Client: My target is a DUF1499 domain-containing protein from a Gemmatimonadota bacterium: MKGLLRGLTSNRAETDPHSPDPRLRGRTYAISFDQVWNAALALSGGQLPRWSVSSADDGGGIIRARVRARLLDNVDDVRIAVILDENGQTRVDVTSTSLLRKRDLGANARHIHRFLRALDTKLGATQALILDATREAQFSA

My starting binder is a nanobody: QVQLQESGGGLVQPGGSLRLSCAASGTIFSKNTMGWYRQAPGKERELVASISPGGRPNYAESVEGRFTISRDNVKNTLYLQMNSLKPEDTAMYYCRDFDSGSWGQGTQVTVSS

The predicted pose of the binder on its target:
Amino acid sequence: MKGLLRGLTSNRAETDPHSPDPRLRGRTYAISFDQVWNAALALSGGQLPRWSVSSADDGGGIIRARVRARLLDNVDDVRIAVILDENGQTRVDVTSTSLLRKRDLGANARHIHRFLRALDTKLGATQALILDATREAQFSA
Amino acid sequence: QVQLQESGGGLVQPGGSLRLSCAASGTIFSKNTMGWYRQAPGKERELVASISPGGRPNYAESVEGRFTISRDNVKNTLYLQMNSLKPEDTAMYYCRDFDSGSWGQGTQVTVSS
Repeated sequence: MKGLLRGLTSNRAETDPHSPDPRLRGRTYAISFDQVWNAALALSGGQLPRWSVSSADDGGGIIRARVRARLLDNVDDVRIAVILDENGQTRVDVTSTSLLRKRDLGANARHIHRFLRALDTKLGATQALILDATREAQFSA
Repeated sequence: QVQLQESGGGLVQPGGSLRLSCAASGTIFSKNTMGWYRQAPGKERELVASISPGGRPNYAESVEGRFTISRDNVKNTLYLQMNSLKPEDTAMYYCRDFDSGSWGQGTQVTVSS
């Protein structure tokens, strides 16, 4: 049922470690929660063009942001979750949903991809610092 | 080490105005996203306004049209101009450097009816 309904609900994109789209796998960083959170907040708060933060729950690790289209009155709502996982790594997951349109023409996936690429760059995250969340023993215990 | 020092709080009547300042040191201020938060008694801190390194502001719905955030990258100072103040704006106001996660000590704003 989920695959059948995606054509009717393509106003939304979200990350999942198992996503077949590599742009939508989120990030697991071997970088402290505080560094990742601060970087995410700075980017969403205005370092990314046409992004603005509507709320930030530092204790809960949730940022809500809005992304405005340059040439259209489209506004997409973006939820960024930054969570310290059970292995002591910092997980970032993103959901992007169009507020005014039923079909996003890939815009929400592009918002997520742009944000995660910018986050990698801002953190100075090499491939050694970006872990694959689907692998069970990613910590060196 | 990033240091942030707020000033300009005080007691003001409803409809009045205040201008808050936040002096920053220990950082490259011009490259940072900066913001103002507030915390009323018994409530969580909430974002009031933020401003990009290039000066593009963003506001909480509750203050849009009444508050203006600005920055002076030469003086390394963040500002919040607060107009048409309401009793609901009573709170401790905090400056935050988003890039470092640092907070100031806060400045009290009290709007007394």

How does it sit?

Consultant: Every structure and effect here comes from computational prediction rather than measurement. Numbering runs sequentially along each chain, without an antibody scheme.

In the binder's CDR1, Thr33 rests against target Ala42 and Gly45 and hydrogen-bonds to Gln47 and the Ala42 backbone. CDR2 follows the target from Gly46 to Val53. In CDR3, Phe98 covers the target's helical Leu41 and Ala42, while Arg96 and Asp99 form salt bridges with target Asp58 and Lys122, respectively. Each trial is compared with the best design so far, the parent.

Client: Can you tell me whether Ser52Thr with Gly101Tyr damages the interface?

Consultant: Yes, predicted binding suffers badly. Binder Ser52 originally lies against target Gly46, and Gly101 grazes target Asn38. The variant has no reliable placement, and either larger side chain could be responsible.

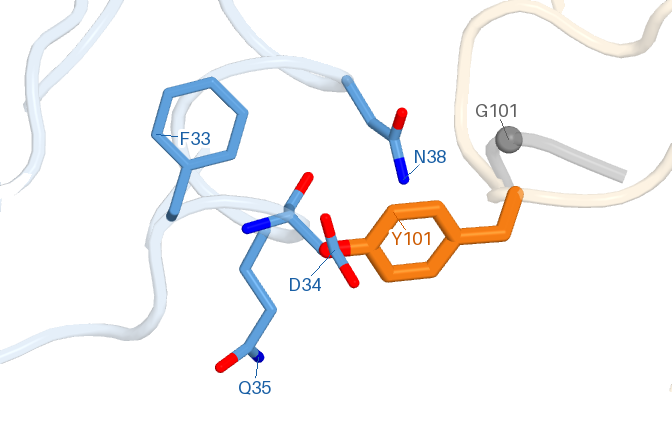
Gly101Tyr overlaid on the parent's pose, with the old residue gray, the new orange, and target Phe33, Asp34, Gln35 and Asn38 blue. In every panel, a dashed line is a polar contact in that particular model; some don't hold up in repeat predictions, and the text doesn't count them.

Client: Would Asn58Val with Gly101Leu be a gain or a loss?

Consultant: A large predicted loss, with no dependable pose. Valine's side chain cannot reproduce Asn58's hydrogen bond to the target's Val53 backbone, though the leucine may also contribute.

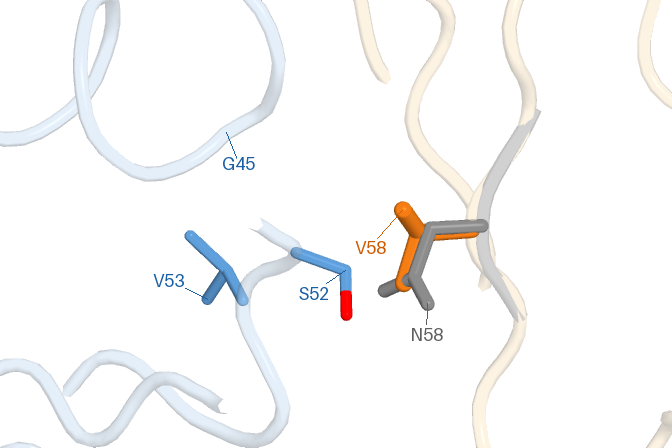
Asn58Val overlaid on the parent's pose, near target Gly45, Ser52 and Val53.

Client: How do Lys31Asn and Arg56Ile affect recognition of the target?

Consultant: Predicted recognition looks essentially the same, so the parent stays. Ile56 gives up hydrogen bonds to the backbone of target Gly46 and Leu48, while Asn31's backbone gains one to target Gln47. These changes may offset each other, or both may matter little.

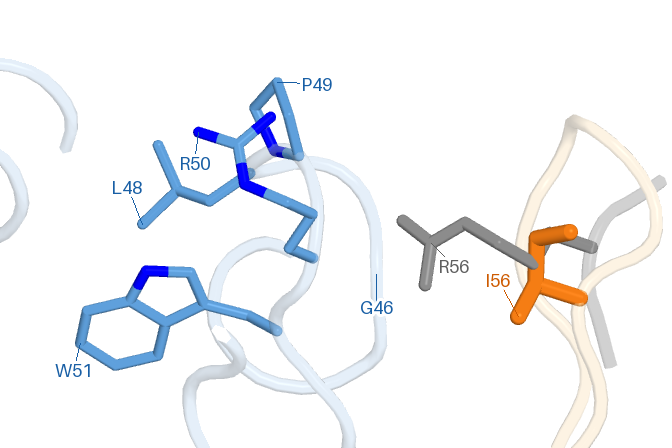
Arg56Ile beside target Gly46, Leu48 and Pro49.

Client: Would you expect Arg96Lys with Gly101Arg to loosen the binder's hold?

Consultant: Yes, the modelled hold loosens sharply, leaving the placement uncertain. Lysine keeps the charge but may not match Arg96's reach to target Asp58. Alternatively, Arg101 may fit poorly near target Asn38.

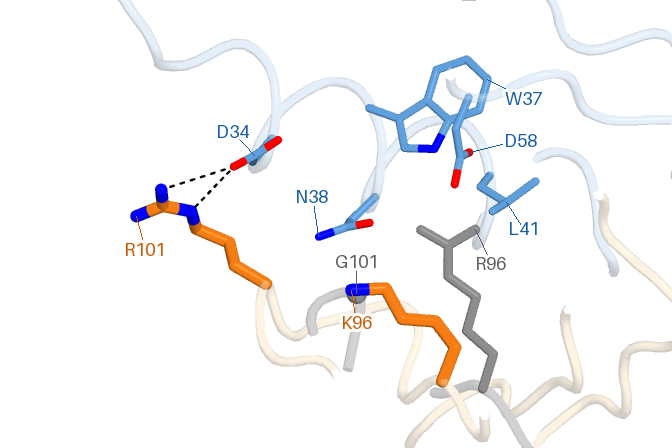
Arg96Lys and Gly101Arg with target Trp37, Asn38 and Asp58.

Client: What happens when the binder carries Arg56Val and Asp99His?

Consultant: Predicted binding deteriorates greatly, and no clear pose emerges. Replacing Arg56 is tolerated in the earlier pair, so I suspect the loss of Asp99, which pairs with target Lys122 and hydrogen-bonds to Gln47.

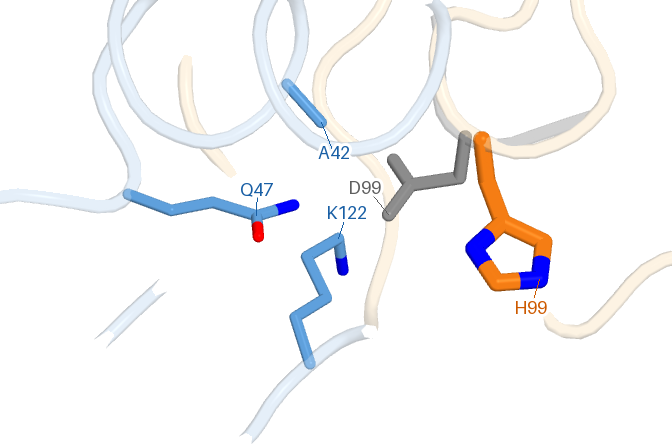
Asp99His overlaid on the parent's pose, near target Gln47 and Lys122.

Client: Does Asn58Tyr with Asp99Trp damage the interface?

Consultant: Yes, binding is expected to suffer severely. Bulky rings replace the small polar partners of target Val53 and Lys122. Without a trustworthy pose, I cannot separate crowding from lost bonds.

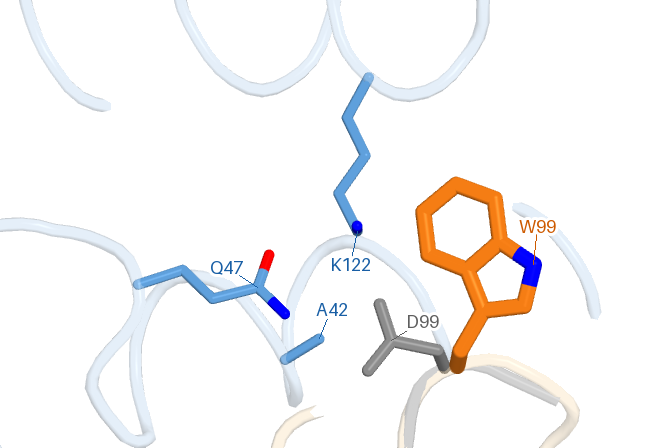
Asp99Trp overlaid on the parent's pose, near target Gln47 and Lys122.

Client: Is Asn58Ser with Ser100Gly a gain or a loss?

Consultant: A predicted gain, making this the new parent. Ser58 keeps the bond to the target's Val53 backbone, and binder Leu47 gains contact with target Ser55. Hydrogen bonds from binder positions 100 and 56 to target Asn38 and Gly46, respectively, disappear. Smaller residues may let the binder settle against the strand, but neither mutation is isolated.

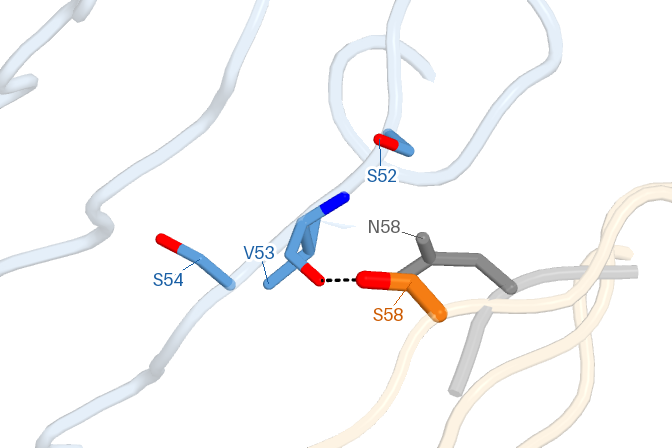
Asn58Ser beside target Ser52, Val53 and Ser54.

Client: Could you explain the effect of Ile51Asp with Phe98Leu on recognition?

Consultant: Predicted recognition suffers heavily, with no convincing arrangement. Leucine may cover target Leu41 and Ala42 less well than the ring. Ile51 only brushes target Gly45, but a charge there could disturb the nanobody's own packing.

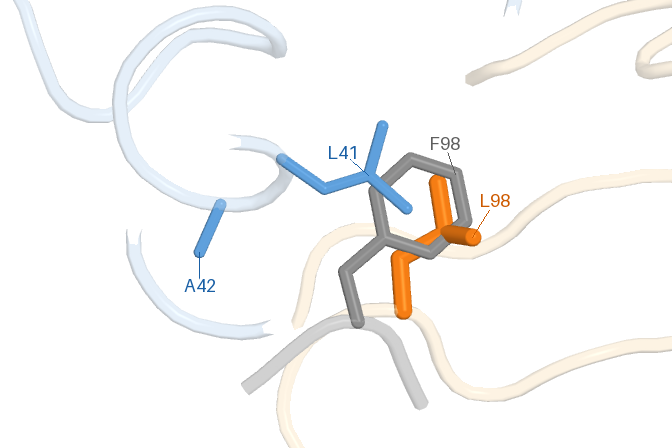
Phe98Leu beside target Leu41 and Ala42.

Client: Would Ile28Thr with Thr33Val loosen the hold?

Consultant: Yes, the computed hold loosens. Binder position 28 makes no lasting contact either way. Val33 still rests on target Ala42 and Gly45 but loses the bond to the Ala42 backbone, and binder Pro53 loses contact with target Gln47. The missing hydroxyl is a plausible cause.

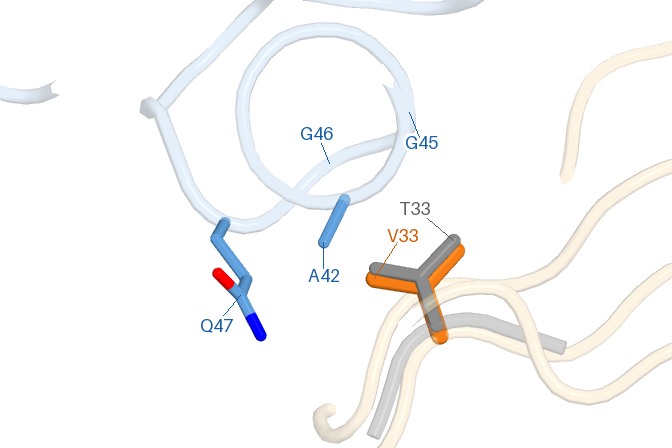
Thr33Val with target Ala42, Gly45 and Gln47.

Client: What happens to binding with Asn32Arg and Thr33Ser?

Consultant: It is predicted to deteriorate steeply, with no settled pose. Arginine adds bulk where Asn32 skims target Gln47, and serine removes a methyl group beside target Ala42 and Gly45. This pair alone cannot show which matters.

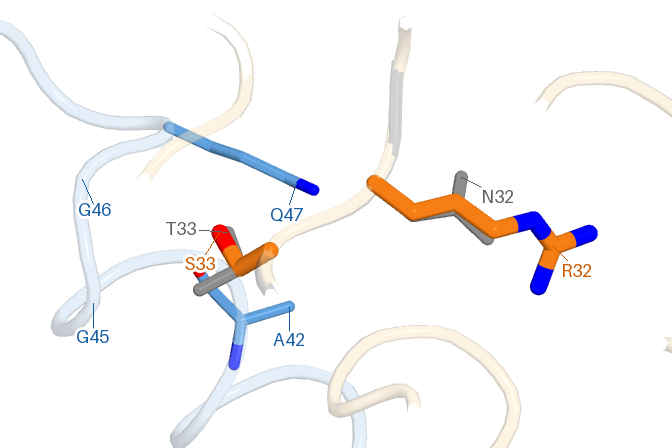
Asn32Arg and Thr33Ser overlaid on the parent's pose, near target Ala42 and Gln47.

Client: Does Gly100Ile damage the interface?

Consultant: No, predicted binding holds, and the parent stays. Ile100 hydrogen-bonds through its backbone to target Asn38, which glycine hardly reaches, and binder Ser58 gains contact with target Ser52. Binder Lys31, however, loses a backbone bond to target Gln47. The side chain at 100 seems to matter little.

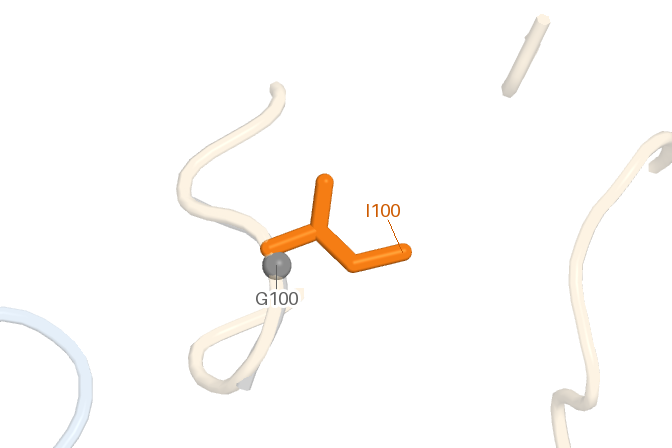
Gly100Ile, with no target residue close enough to draw.

Client: Would Arg96Glu with Gly101Lys be a gain or a loss?

Consultant: A large predicted loss, without a credible pose. In this parent, Arg96 bonds to target Asn38 as well as Asp58. Glutamate could repel that aspartate, though Lys101 may share the blame.

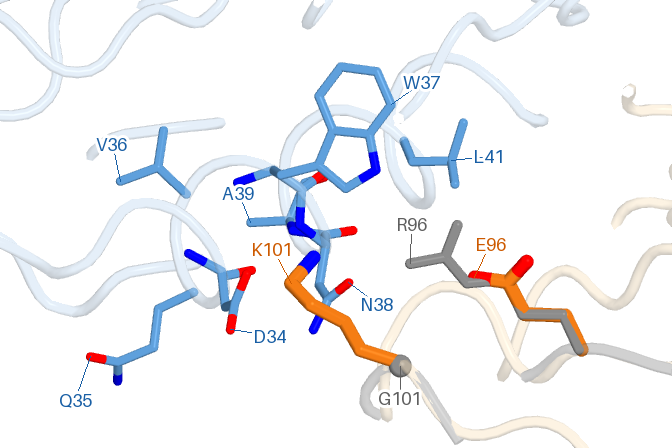
Arg96Glu and Gly101Lys overlaid on the parent's pose, near target Asp34, Trp37 and Asn38.

Client: How does Phe98Gly affect recognition?

Consultant: Modelled recognition suffers greatly. This mutation alone removes the ring covering target Leu41 and Ala42 and leaves no reliable placement, suggesting that this hydrophobic contact anchors the binder.

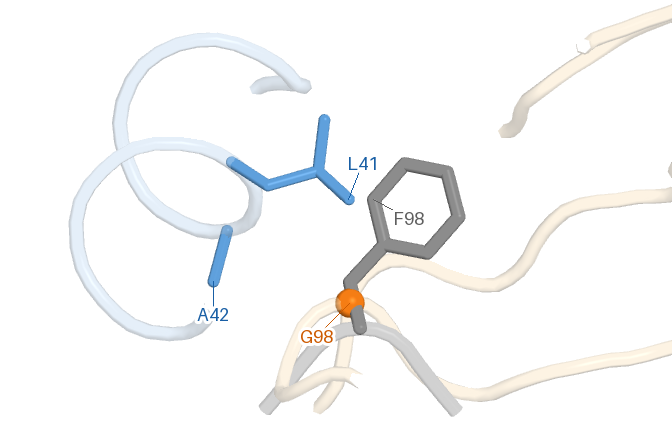
Phe98Gly overlaid on the parent's pose, near target Leu41 and Ala42.

Client: Would you expect Ser52Gly with Gly101Asn to loosen the hold?

Consultant: No, the predicted hold tightens, and both mutations join the parent. Asn101 nestles against target Asn38 and hydrogen-bonds to it, where glycine makes only glancing contact. Gly52 has less contact with target Gly46, but binder Ser50 now bonds to the target's Gly45 backbone, and binder Ser58 meets target Ser52. Either mutation, or both, could explain the gain.

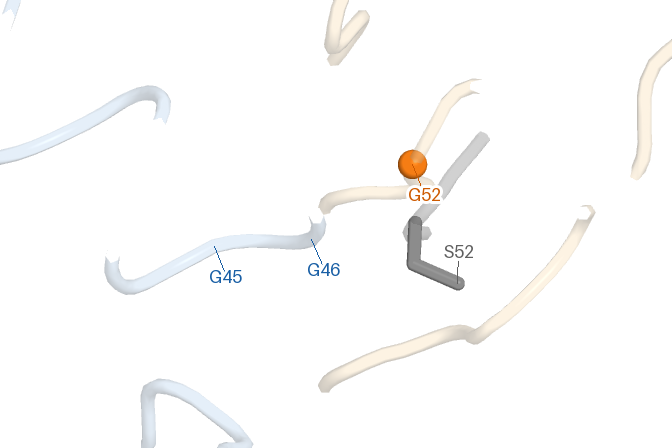
Ser52Gly beside target Gly45 and Gly46.

Client: What happens when the binder carries Gly54Glu?

Consultant: Predicted binding improves, and this becomes the parent. Neither residue touches the target consistently, so the contacts do not explain it.

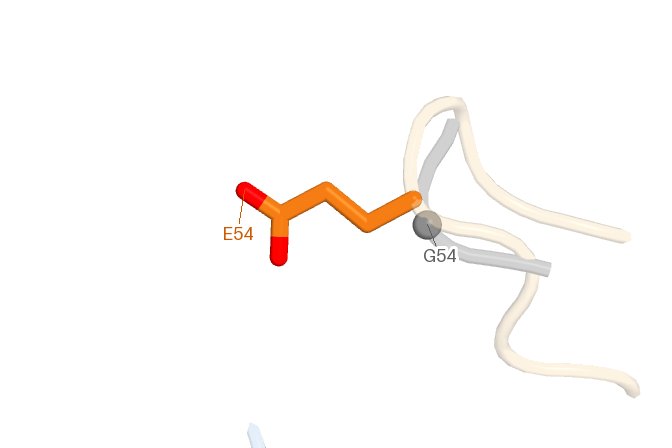
Gly54Glu, with no target residue near enough to show.

Client: Can you tell me whether Thr33Ser alone damages the interface?

Consultant: Yes, computed binding suffers badly. Ser33 keeps the contacts with target Ala42 and Gly45 but loses the hydrogen bond to Gln47. Binder Ser50 switches from target Gly45 to Val53, and binder Arg56 leaves target Pro49 and sits near the like-charged target Arg68. Threonine's methyl may orient its hydroxyl and steady the surrounding fit.

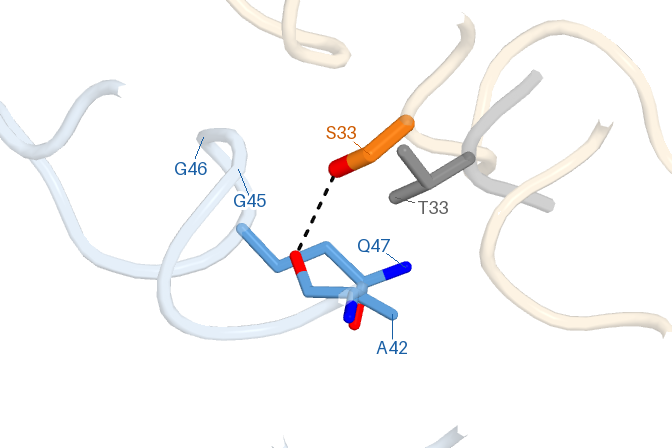
Thr33Ser with target Ala42, Gly45 and Gln47.

Client: Is Phe98Lys a gain or a loss?

Consultant: A large predicted loss, with no well-defined pose. A flexible, charged side chain seems a poor substitute for the ring on nonpolar target Leu41 and Ala42.

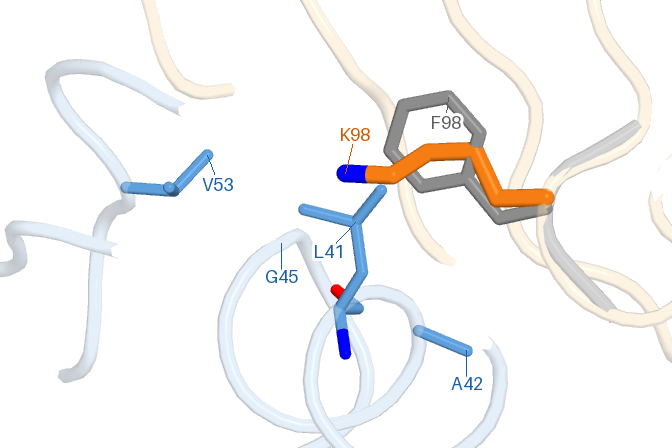
Phe98Lys overlaid on the parent's pose, near target Leu41 and Ala42.

Client: Which design is best overall?

Consultant: The one carrying Ser52Gly, Gly54Glu, Asn58Ser, Ser100Gly and Gly101Asn. Its interface is confidently modelled, and its predicted binding is far better than the starting design's.

Its sequence is: QVQLQESGGGLVQPGGSLRLSCAASGTIFSKNTMGWYRQAPGKERELVASIGPEGRPSYAESVEGRFTISRDNVKNTLYLQMNSLKPEDTAMYYCRDFDGNSWGQGTQVTVSS

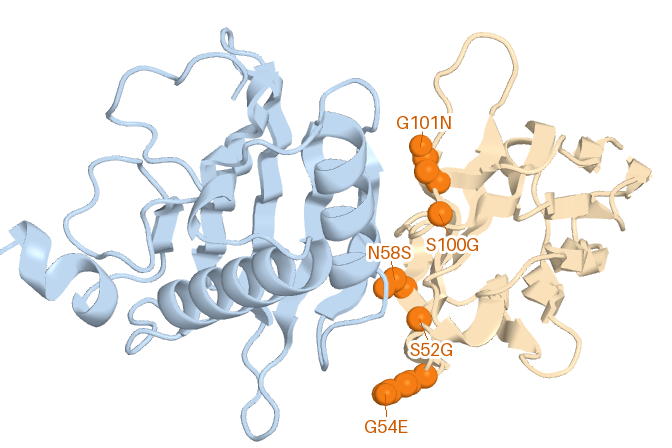
The final complex, with the target pale blue, the binder pale orange and side chains that differ from the start as orange spheres.

Client: What does this target want from a binder?

Consultant: The predictions favor an aromatic ring at binder position 98 over target Leu41 and Ala42, and threonine at 33, offering both hydroxyl and methyl, beside target Ala42, Gly45 and Gln47. Single mutations support both choices. They also favor Arg96 and Asp99 opposite target Asp58 and Lys122, though that evidence comes from paired mutations.

Around this core, again judging from pairs, they favor small residues at binder positions 52 and 58, with 58 still able to hydrogen-bond to the target's strand, and asparagine at 101 facing target Asn38. Binder Glu54 is favored for unclear reasons, while positions 56 and 100 appear more tolerant. The changes to avoid are shrinking or charging Phe98, replacing Thr33 even with close relatives, disrupting either salt bridge and, less certainly, putting large side chains at 101.